Minibinder mutations against Deinococcus 8-oxo-dGTP diphosphatase

The target is 8-oxo-dGTP diphosphatase from Deinococcus.

Target sequence: MTATFYLIVWLVVQDESGRVLLGRRDGTGYMSGLWGLPGGRVERGEALMSAAVREVQEELGLRVEPDSLRPLGVSRFDIDGMQGTDFLFLTHVWAGAPTPLDHTSEVGWFAPNALPGDCLPWLPDVLEAHLTRGAWLTEQLDGVAGVRILSP

Starting binder sequence: QTLAEIFDELFGEPVEKQEEIIDAAAEISNAMEESGGEDEELMEEMEELYEEYEEVFEEMQEAGEKLKELEAQQ

Structure prediction before any mutation:
């Protein structure tokens, strides 16, 4: 049995026109080939904002200062016997050009209300709740369509 | 005080609790593999961790409300 609980960060890199940066997942096993946010599991003892900065550099080659990050909120998931906490952050400030690196085959900018059809299934609803509506706390559960807003 | 510092002050403890729960769950999962599966005591310990995880999530809800209040004051 794999891990039961997960602590994950995702970084929304948003440009001046309001588009968000996605990477197409590659060689990841589950969900490989789908568009997603840069992010991943937090390492033991690693600060959450440091993890977000590390992941976006590893996957997309961007340099982001931790002080530029704004927390967007938390999304709890309990799906297929796996529980976890997704911490979402936002930045408008970065250096470098997005480049598909670790576990990433493609990069692209998308409007948050017009994401590609082959993106992570939860991504449109999570971005709508946290980025567009400003919800702080949401929940994703087995058998429940979409994302439940627990704290707007 | 920066937003990052405020965030660390508010979420540091709940995040640490989640890391402890993750470590404890990994230990229980390893023990279950060694015993060949279903062990009632280990299953009860895991259920307690699920309950503790829910309580931490409630703490995160409270921390988030405080963060929003502090952010609005700037």
């Amino acid at each position: 049995m794999t891990a039961t609980f997960y602590l994950i960060v995702w970084l929304v890199v948003q440009d001046e026109s309001g588009r968000v940066l996605l990477g197409r997942r590659d060689g990841t096993g589950y969900m490989s080939g789908l568009w997603g946010l840069p992010g991943g599991r937090v390492e033991r003892g690693e600060a959450l904002m440091s993890a977000a900065v590390r992941e976006v550099q590893e996957e997309l080659g961007l340099r982001v200062e931790p002080d530029s990050l704004r927390p967007l909120g938390v999304s709890r998931f309990d799906i297929d016997g796996m529980q976890g906490t997704d911490f979402l952050f936002l930045t408008h400030v970065w250096a470098g050009a997005p480049t598909p690196l670790d576990h990433t085959s493609e990069v692209g900018w998308f409007a948050p209300n017009a994401l590609p059809g082959d993106c992570l299934p939860w991504l449109p609803d999570v971005l709508e709740a946290h980025l567009t509506r400003g919800a702080w706390l949401t929940e994703q559960l087995d058998g429940v369509a979409g994302v439940r807003i627990l704290s707007p | 005080q920066t937003l990052a510092e405020i965030f660390d002050e508010l979420f540091g403890e709940p995040v640490e609790k989640q890391e402890e729960i993750i470590d404890a769950a990994a230990e229980i999962s390893n023990a279950m593999e060694e015993s060949g599966g279903e062990d009632e005591e280990l299953m009860e310990e895991m259920e307690e961790l699920y309950e503790e995880y829910e309580e931490v999530f409630e703490e995160m809800q409270e921390a988030g409300e405080k963060l929003k209040e502090l952010e609005a004051q700037q």

All structures and effects on binding are computed, and none has been tested experimentally.

Round 1 introduces Q18V/Y50L, and the binder is predicted to bind worse than the starting design, which remains the incumbent. In the binder's first helix, position 18 trades a hydrogen bond to target T85 for packing against target L7. In the second helix, L50 keeps tyrosine's contact with target F5 but not with T4 or Q83. Removing polar groups may be costly here, although the two effects cannot be separated.

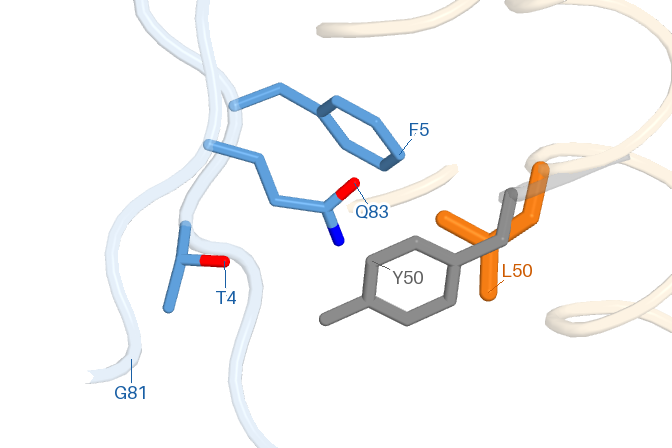
Y50L near target T4, F5 and Q83, with the old side chain gray, the new one orange and target residues blue. Here and below, any dashes link polar atoms that lie close in one sampled model; the text follows the consensus of the predictions, so the two can differ.

Round 2 tests F57H, which the modeling flags as a large loss of affinity. F57, in the second helix, rests against target R76, L137 and L150, whereas the variant cannot be placed reliably on the target. Histidine is probably too polar for this leucine-lined patch.

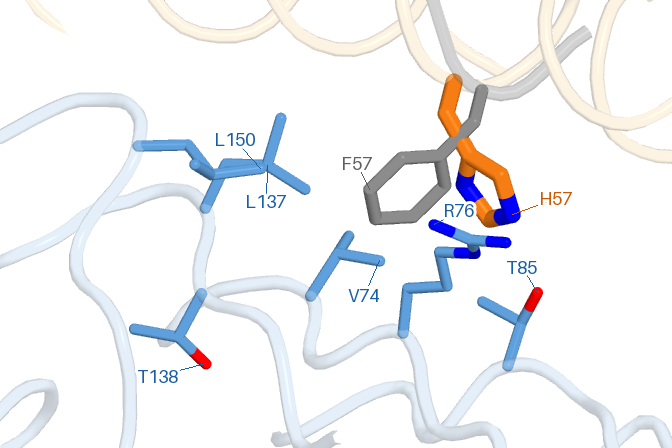
F57H with target R76, L137 and L150.

With E19D in round 3, the predicted association deteriorates sharply. E19, in the first helix, lies along target R44 and forms a salt bridge with it. The variant yields no trustworthy complex. Aspartate keeps the charge but is one methylene shorter, suggesting that reach matters.

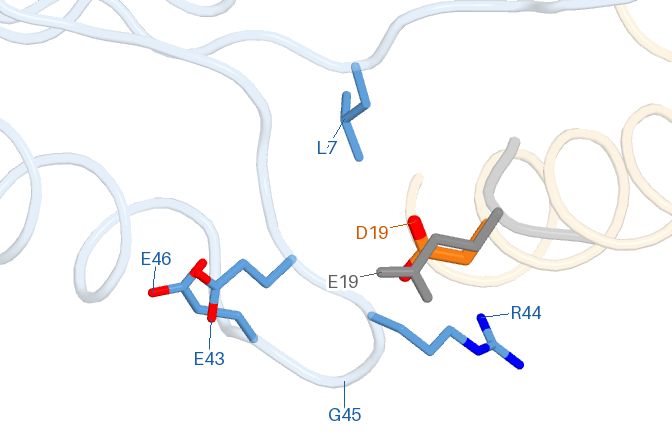
E19D with target R44 and its neighbors E43, G45 and E46.

Round 4 evaluates D23G, which greatly hurts computed binding. D23, one turn beyond E19, also pairs with target R44, and the variant's binding mode is uncertain. Glycine removes the carboxylate and tends to destabilize helices, and either could explain the result.

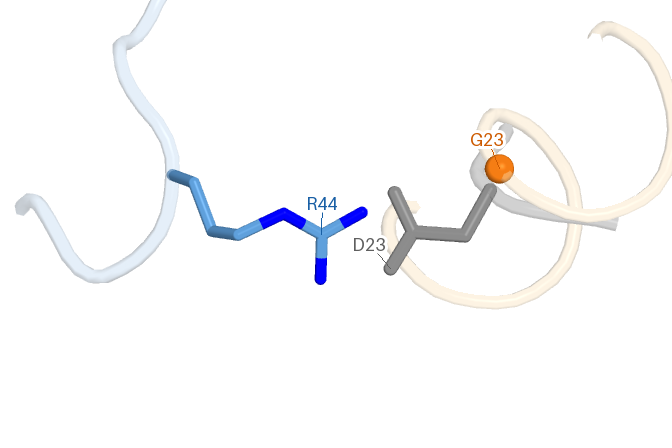
D23G with target R44.

In round 5, F11Y is predicted to be far weaker than the incumbent. F11 packs from the first helix against target F87 and W136, while the tyrosine variant finds no convincing placement. The added hydroxyl may be crowded, or buried without a partner, among these aromatic rings.

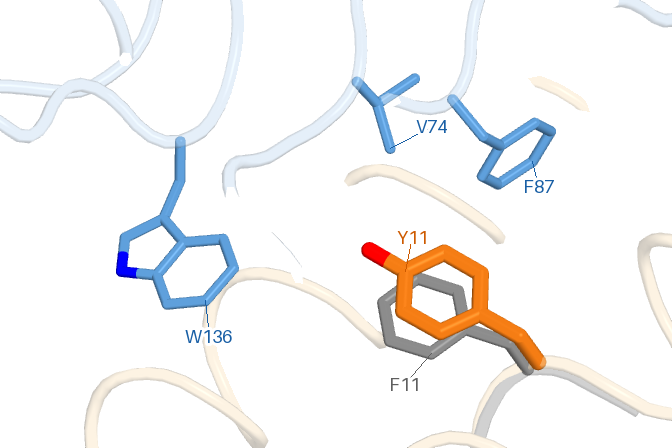
F11Y with target V74, F87 and W136.

Round 6 makes S29N, and the binder is expected to bind better, so this becomes the incumbent. S29, in the first helix, has no persistent target contact, whereas asparagine grazes target T2 and A3. Binder I22 gains packing with target Y6, and binder M46 with target A3. The longer polar side chain may help settle the target's N-terminal segment, though its own contact is faint.

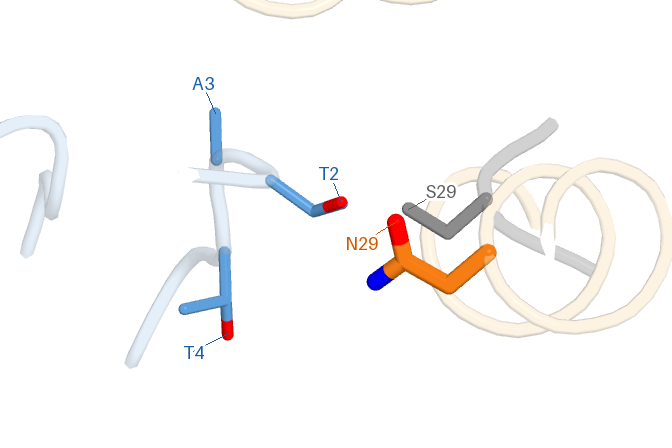
S29N with target T2, A3 and T4.

Round 7 tests M60Y, flagged as a large predicted gain in affinity and carried forward. From the second helix, methionine touches target F87, while tyrosine covers both T85 and F87. Binder Q18 also gains hydrogen bonds to the backbone of target F5 and Y6 and packs against target L7, although binder F7, V15 and I22 lose some packing. The broad ring plausibly fills the space over the target's strands and helps seat Q18.

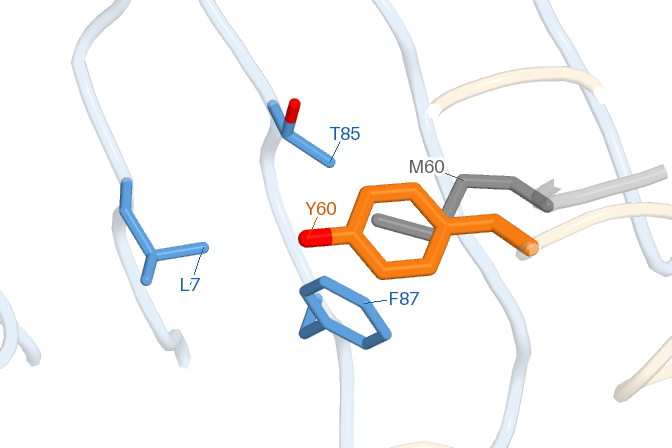
M60Y with target L7, T85 and F87.

With D23E in round 8, the modeled association holds about level, and the incumbent stays. Glutamate preserves the salt bridge to target R44 and adds packing against it. Together with round 4, this suggests that position 23 benefits from an acid of either length.

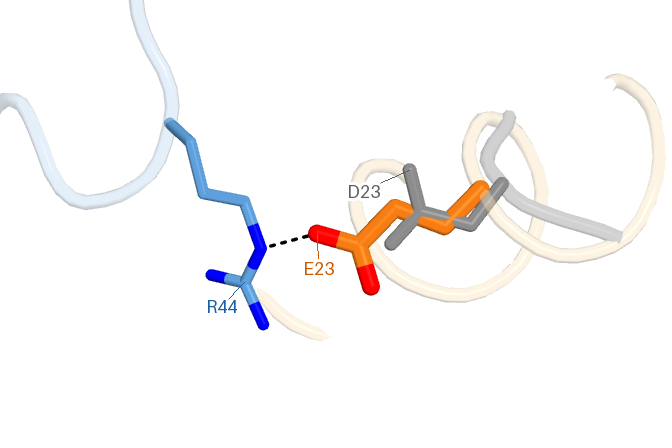
D23E with target R44.

Round 9 evaluates A4E/L49H, which neither helps nor hurts predicted binding and is not retained. Position 4, early in the first helix, still touches target M49, and position 49, in the second, still touches target F5. Binder N29 picks up packing with target T2. Both sites appear to tolerate polar side chains that keep these contacts.

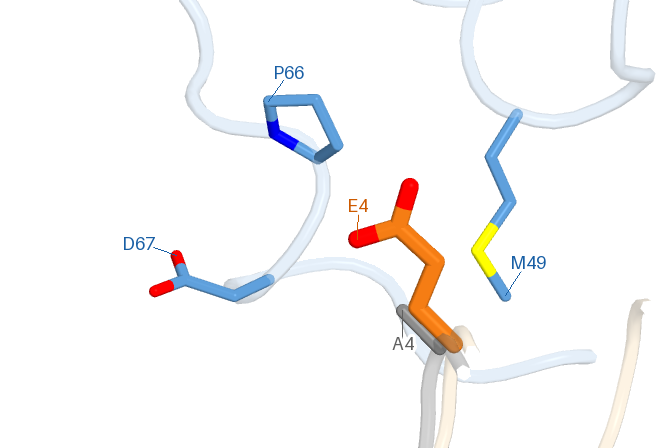
A4E with target M49, P66 and D67.

In round 10, Q18F/F57E is computed to be far weaker than the incumbent, and no dependable complex emerges. Phenylalanine cannot make Q18's hydrogen bonds to target F5, Y6 and T85. Glutamate at 57 might pair with target R76, but it brings a charge to a site beside L137 and L150. Either mutation could be responsible.

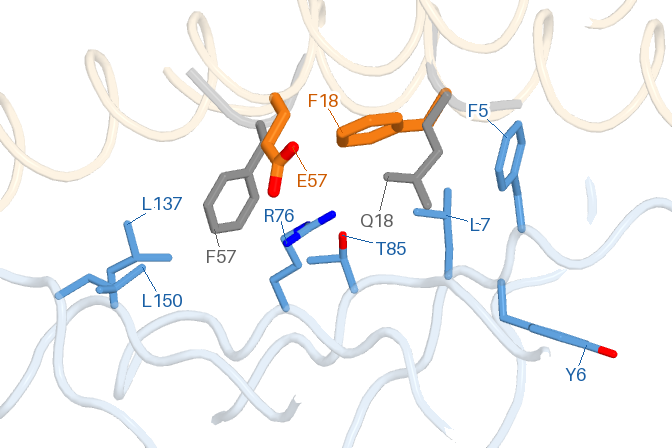
Q18F and F57E with target F5, Y6, L7, R76, T85, L137 and L150.

Round 11 introduces Y50Q/F57I, and the binder is predicted to bind better, making this the new incumbent. Q50 exchanges tyrosine's packing on target A3, F5 and Q83 for a hydrogen bond to Q83. I57 keeps target R76 and L137 but releases L150. Binder Y60 gains packing with target V74 and a backbone hydrogen bond with W136, while binder Y53 exchanges its hydrogen bond to target T85 for packing. Neither mutation can be credited alone, but position 57 seems to need hydrophobicity more than a ring.

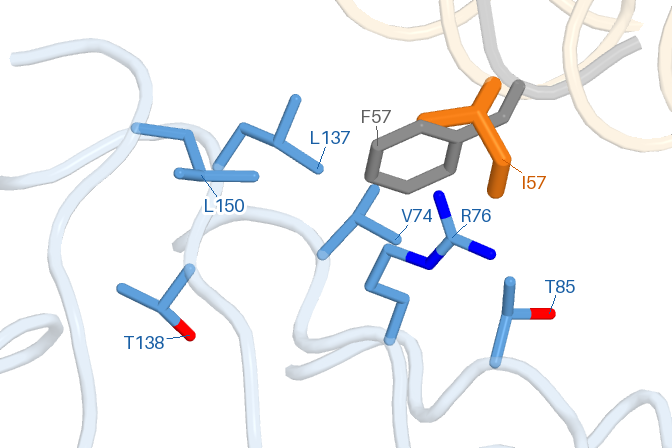
F57I with target V74, R76, T85, L137 and L150.

Round 12 tests Y60N, flagged as a predicted loss of affinity and not kept. Asparagine retains the backbone hydrogen bond with target W136 but loses the packing on V74 and F87. Binder Q18 also gives up the contacts with target F5, Y6 and L7 that arrived in round 7, supporting the idea that the tyrosine helps position it.

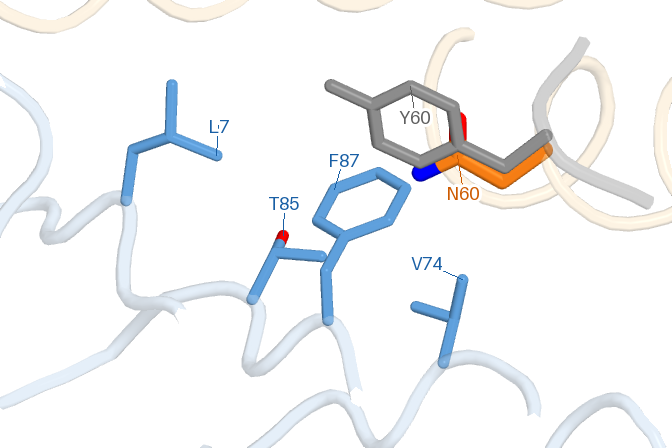
Y60N with target L7, V74, T85 and F87.

With M46Y/L67W in round 13, predicted association is essentially unchanged, as is the incumbent. Both sites lie in the second helix. Y46 adds target M1 to methionine's contacts with A3 and F5, while W67 keeps target P71 but loses W136. Binder T2, A4 and A25 gain contacts as binder L3 and F7 lose some, so the larger rings seem to redistribute packing without net benefit.

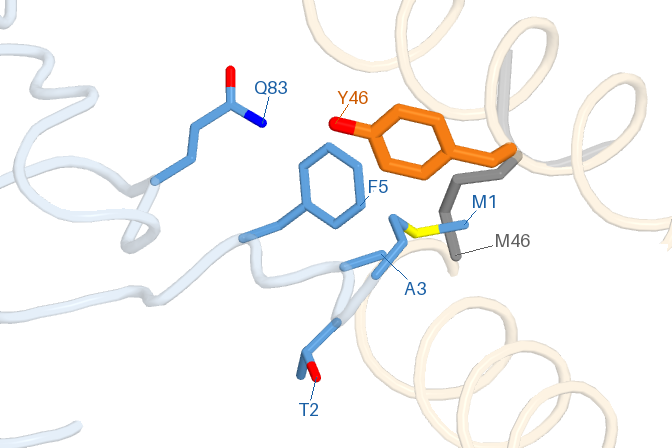
M46Y with target M1, T2, A3, F5 and Q83.

Round 14 evaluates T2E, which has little effect on computed binding and is not adopted. Threonine, in the binder's N-terminal loop, only brushes target D67, and glutamate makes no lasting contact. The position is probably too peripheral for the like charges to matter.

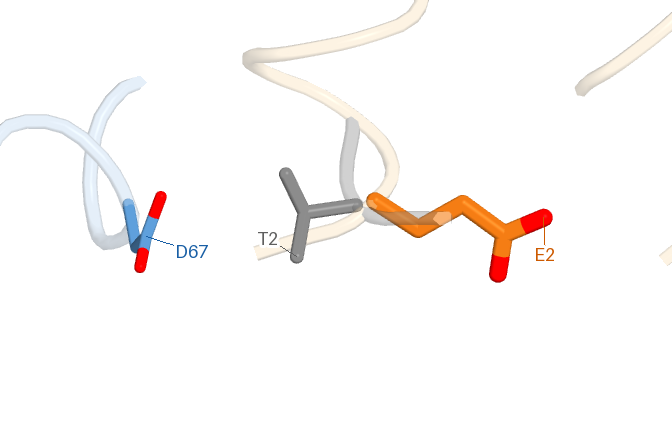
T2E with target D67.

In round 15, F7Q/Y60Q is predicted to be far weaker than the incumbent, with no credible bound arrangement. F7, in the first helix, occupies a hydrophobic pocket of target L48, M49, P71, F87 and F89, and Y60 covers target V74 and F87. Glutamine likely suits neither surface, though their separate contributions are unresolved.

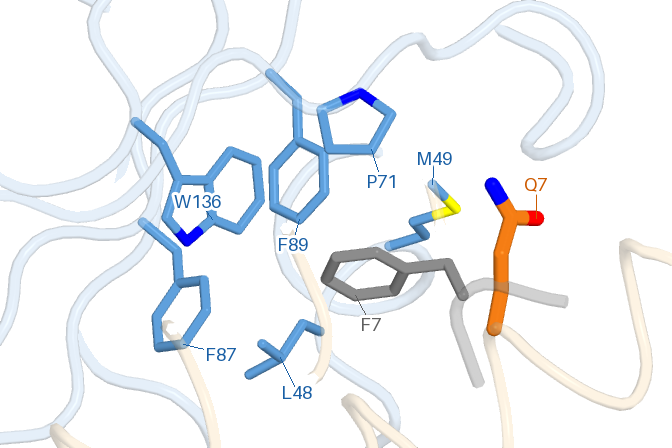
F7Q, with the variant laid onto the earlier design's pose, near target L48, M49, P71, F87 and F89.

Round 16 makes Q61L, and the binder is expected to bind about as well as the incumbent, which is retained. Leucine, in the second helix, keeps glutamine's contact with target L137 but loses S151. Extra hydrophobicity apparently offers little here.

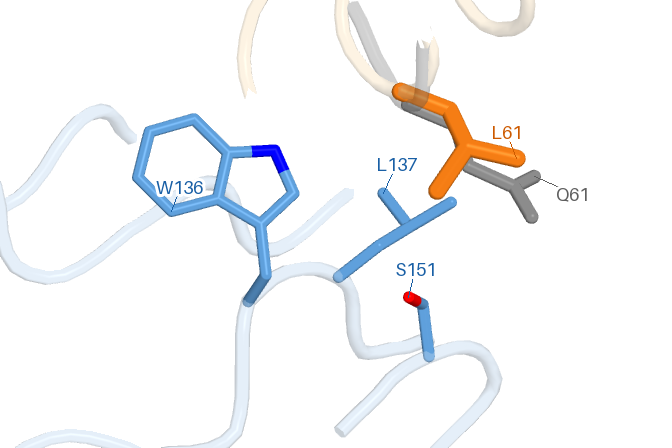
Q61L with target W136, L137 and S151.

The best design overall is that of round 11, carrying S29N/Y50Q/F57I/M60Y. It has a confidently modeled interface and is predicted to bind far better than the starting design.

Final binder sequence: QTLAEIFDELFGEPVEKQEEIIDAAAEINNAMEESGGEDEELMEEMEELQEEYEEVIEEYQEAGEKLKELEAQQ

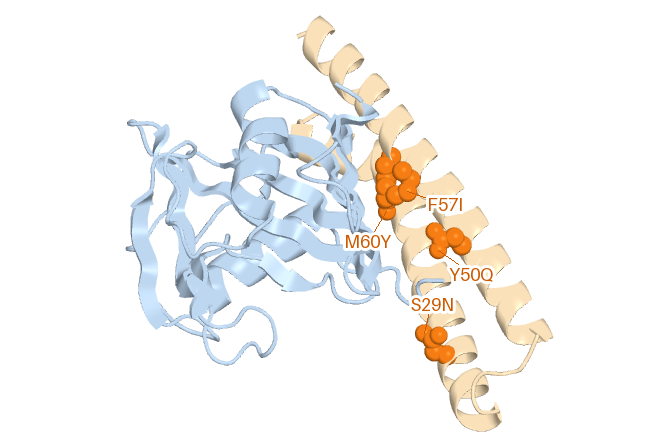
The final complex, with the target pale blue, the binder pale orange and side chains that differ from the start as orange spheres.

The predictions favor a binder that covers the hydrophobic surface around target F87 with F7, F11 and Y60, and places a nonpolar side chain at 57 against target L137. Around this core, they favor glutamate at 19 and either acid at 23 for target R44, Q18 for hydrogen bonds to target T85 and the F5 and Y6 backbone, and N29 beside target A3. Q50, bonded to target Q83, is favored in combination with I57. Binder positions 2, 4, 46, 49, 61 and 67 appear tolerant of the mutations tried. The predictions argue against a hydroxyl on F11, a shorter acid at 19, glycine at 23, histidine at 57 and a small polar residue at 60. On evidence from paired mutations only, they also discourage a polar residue at 7, a charge at 57 and a hydrophobic residue at 18.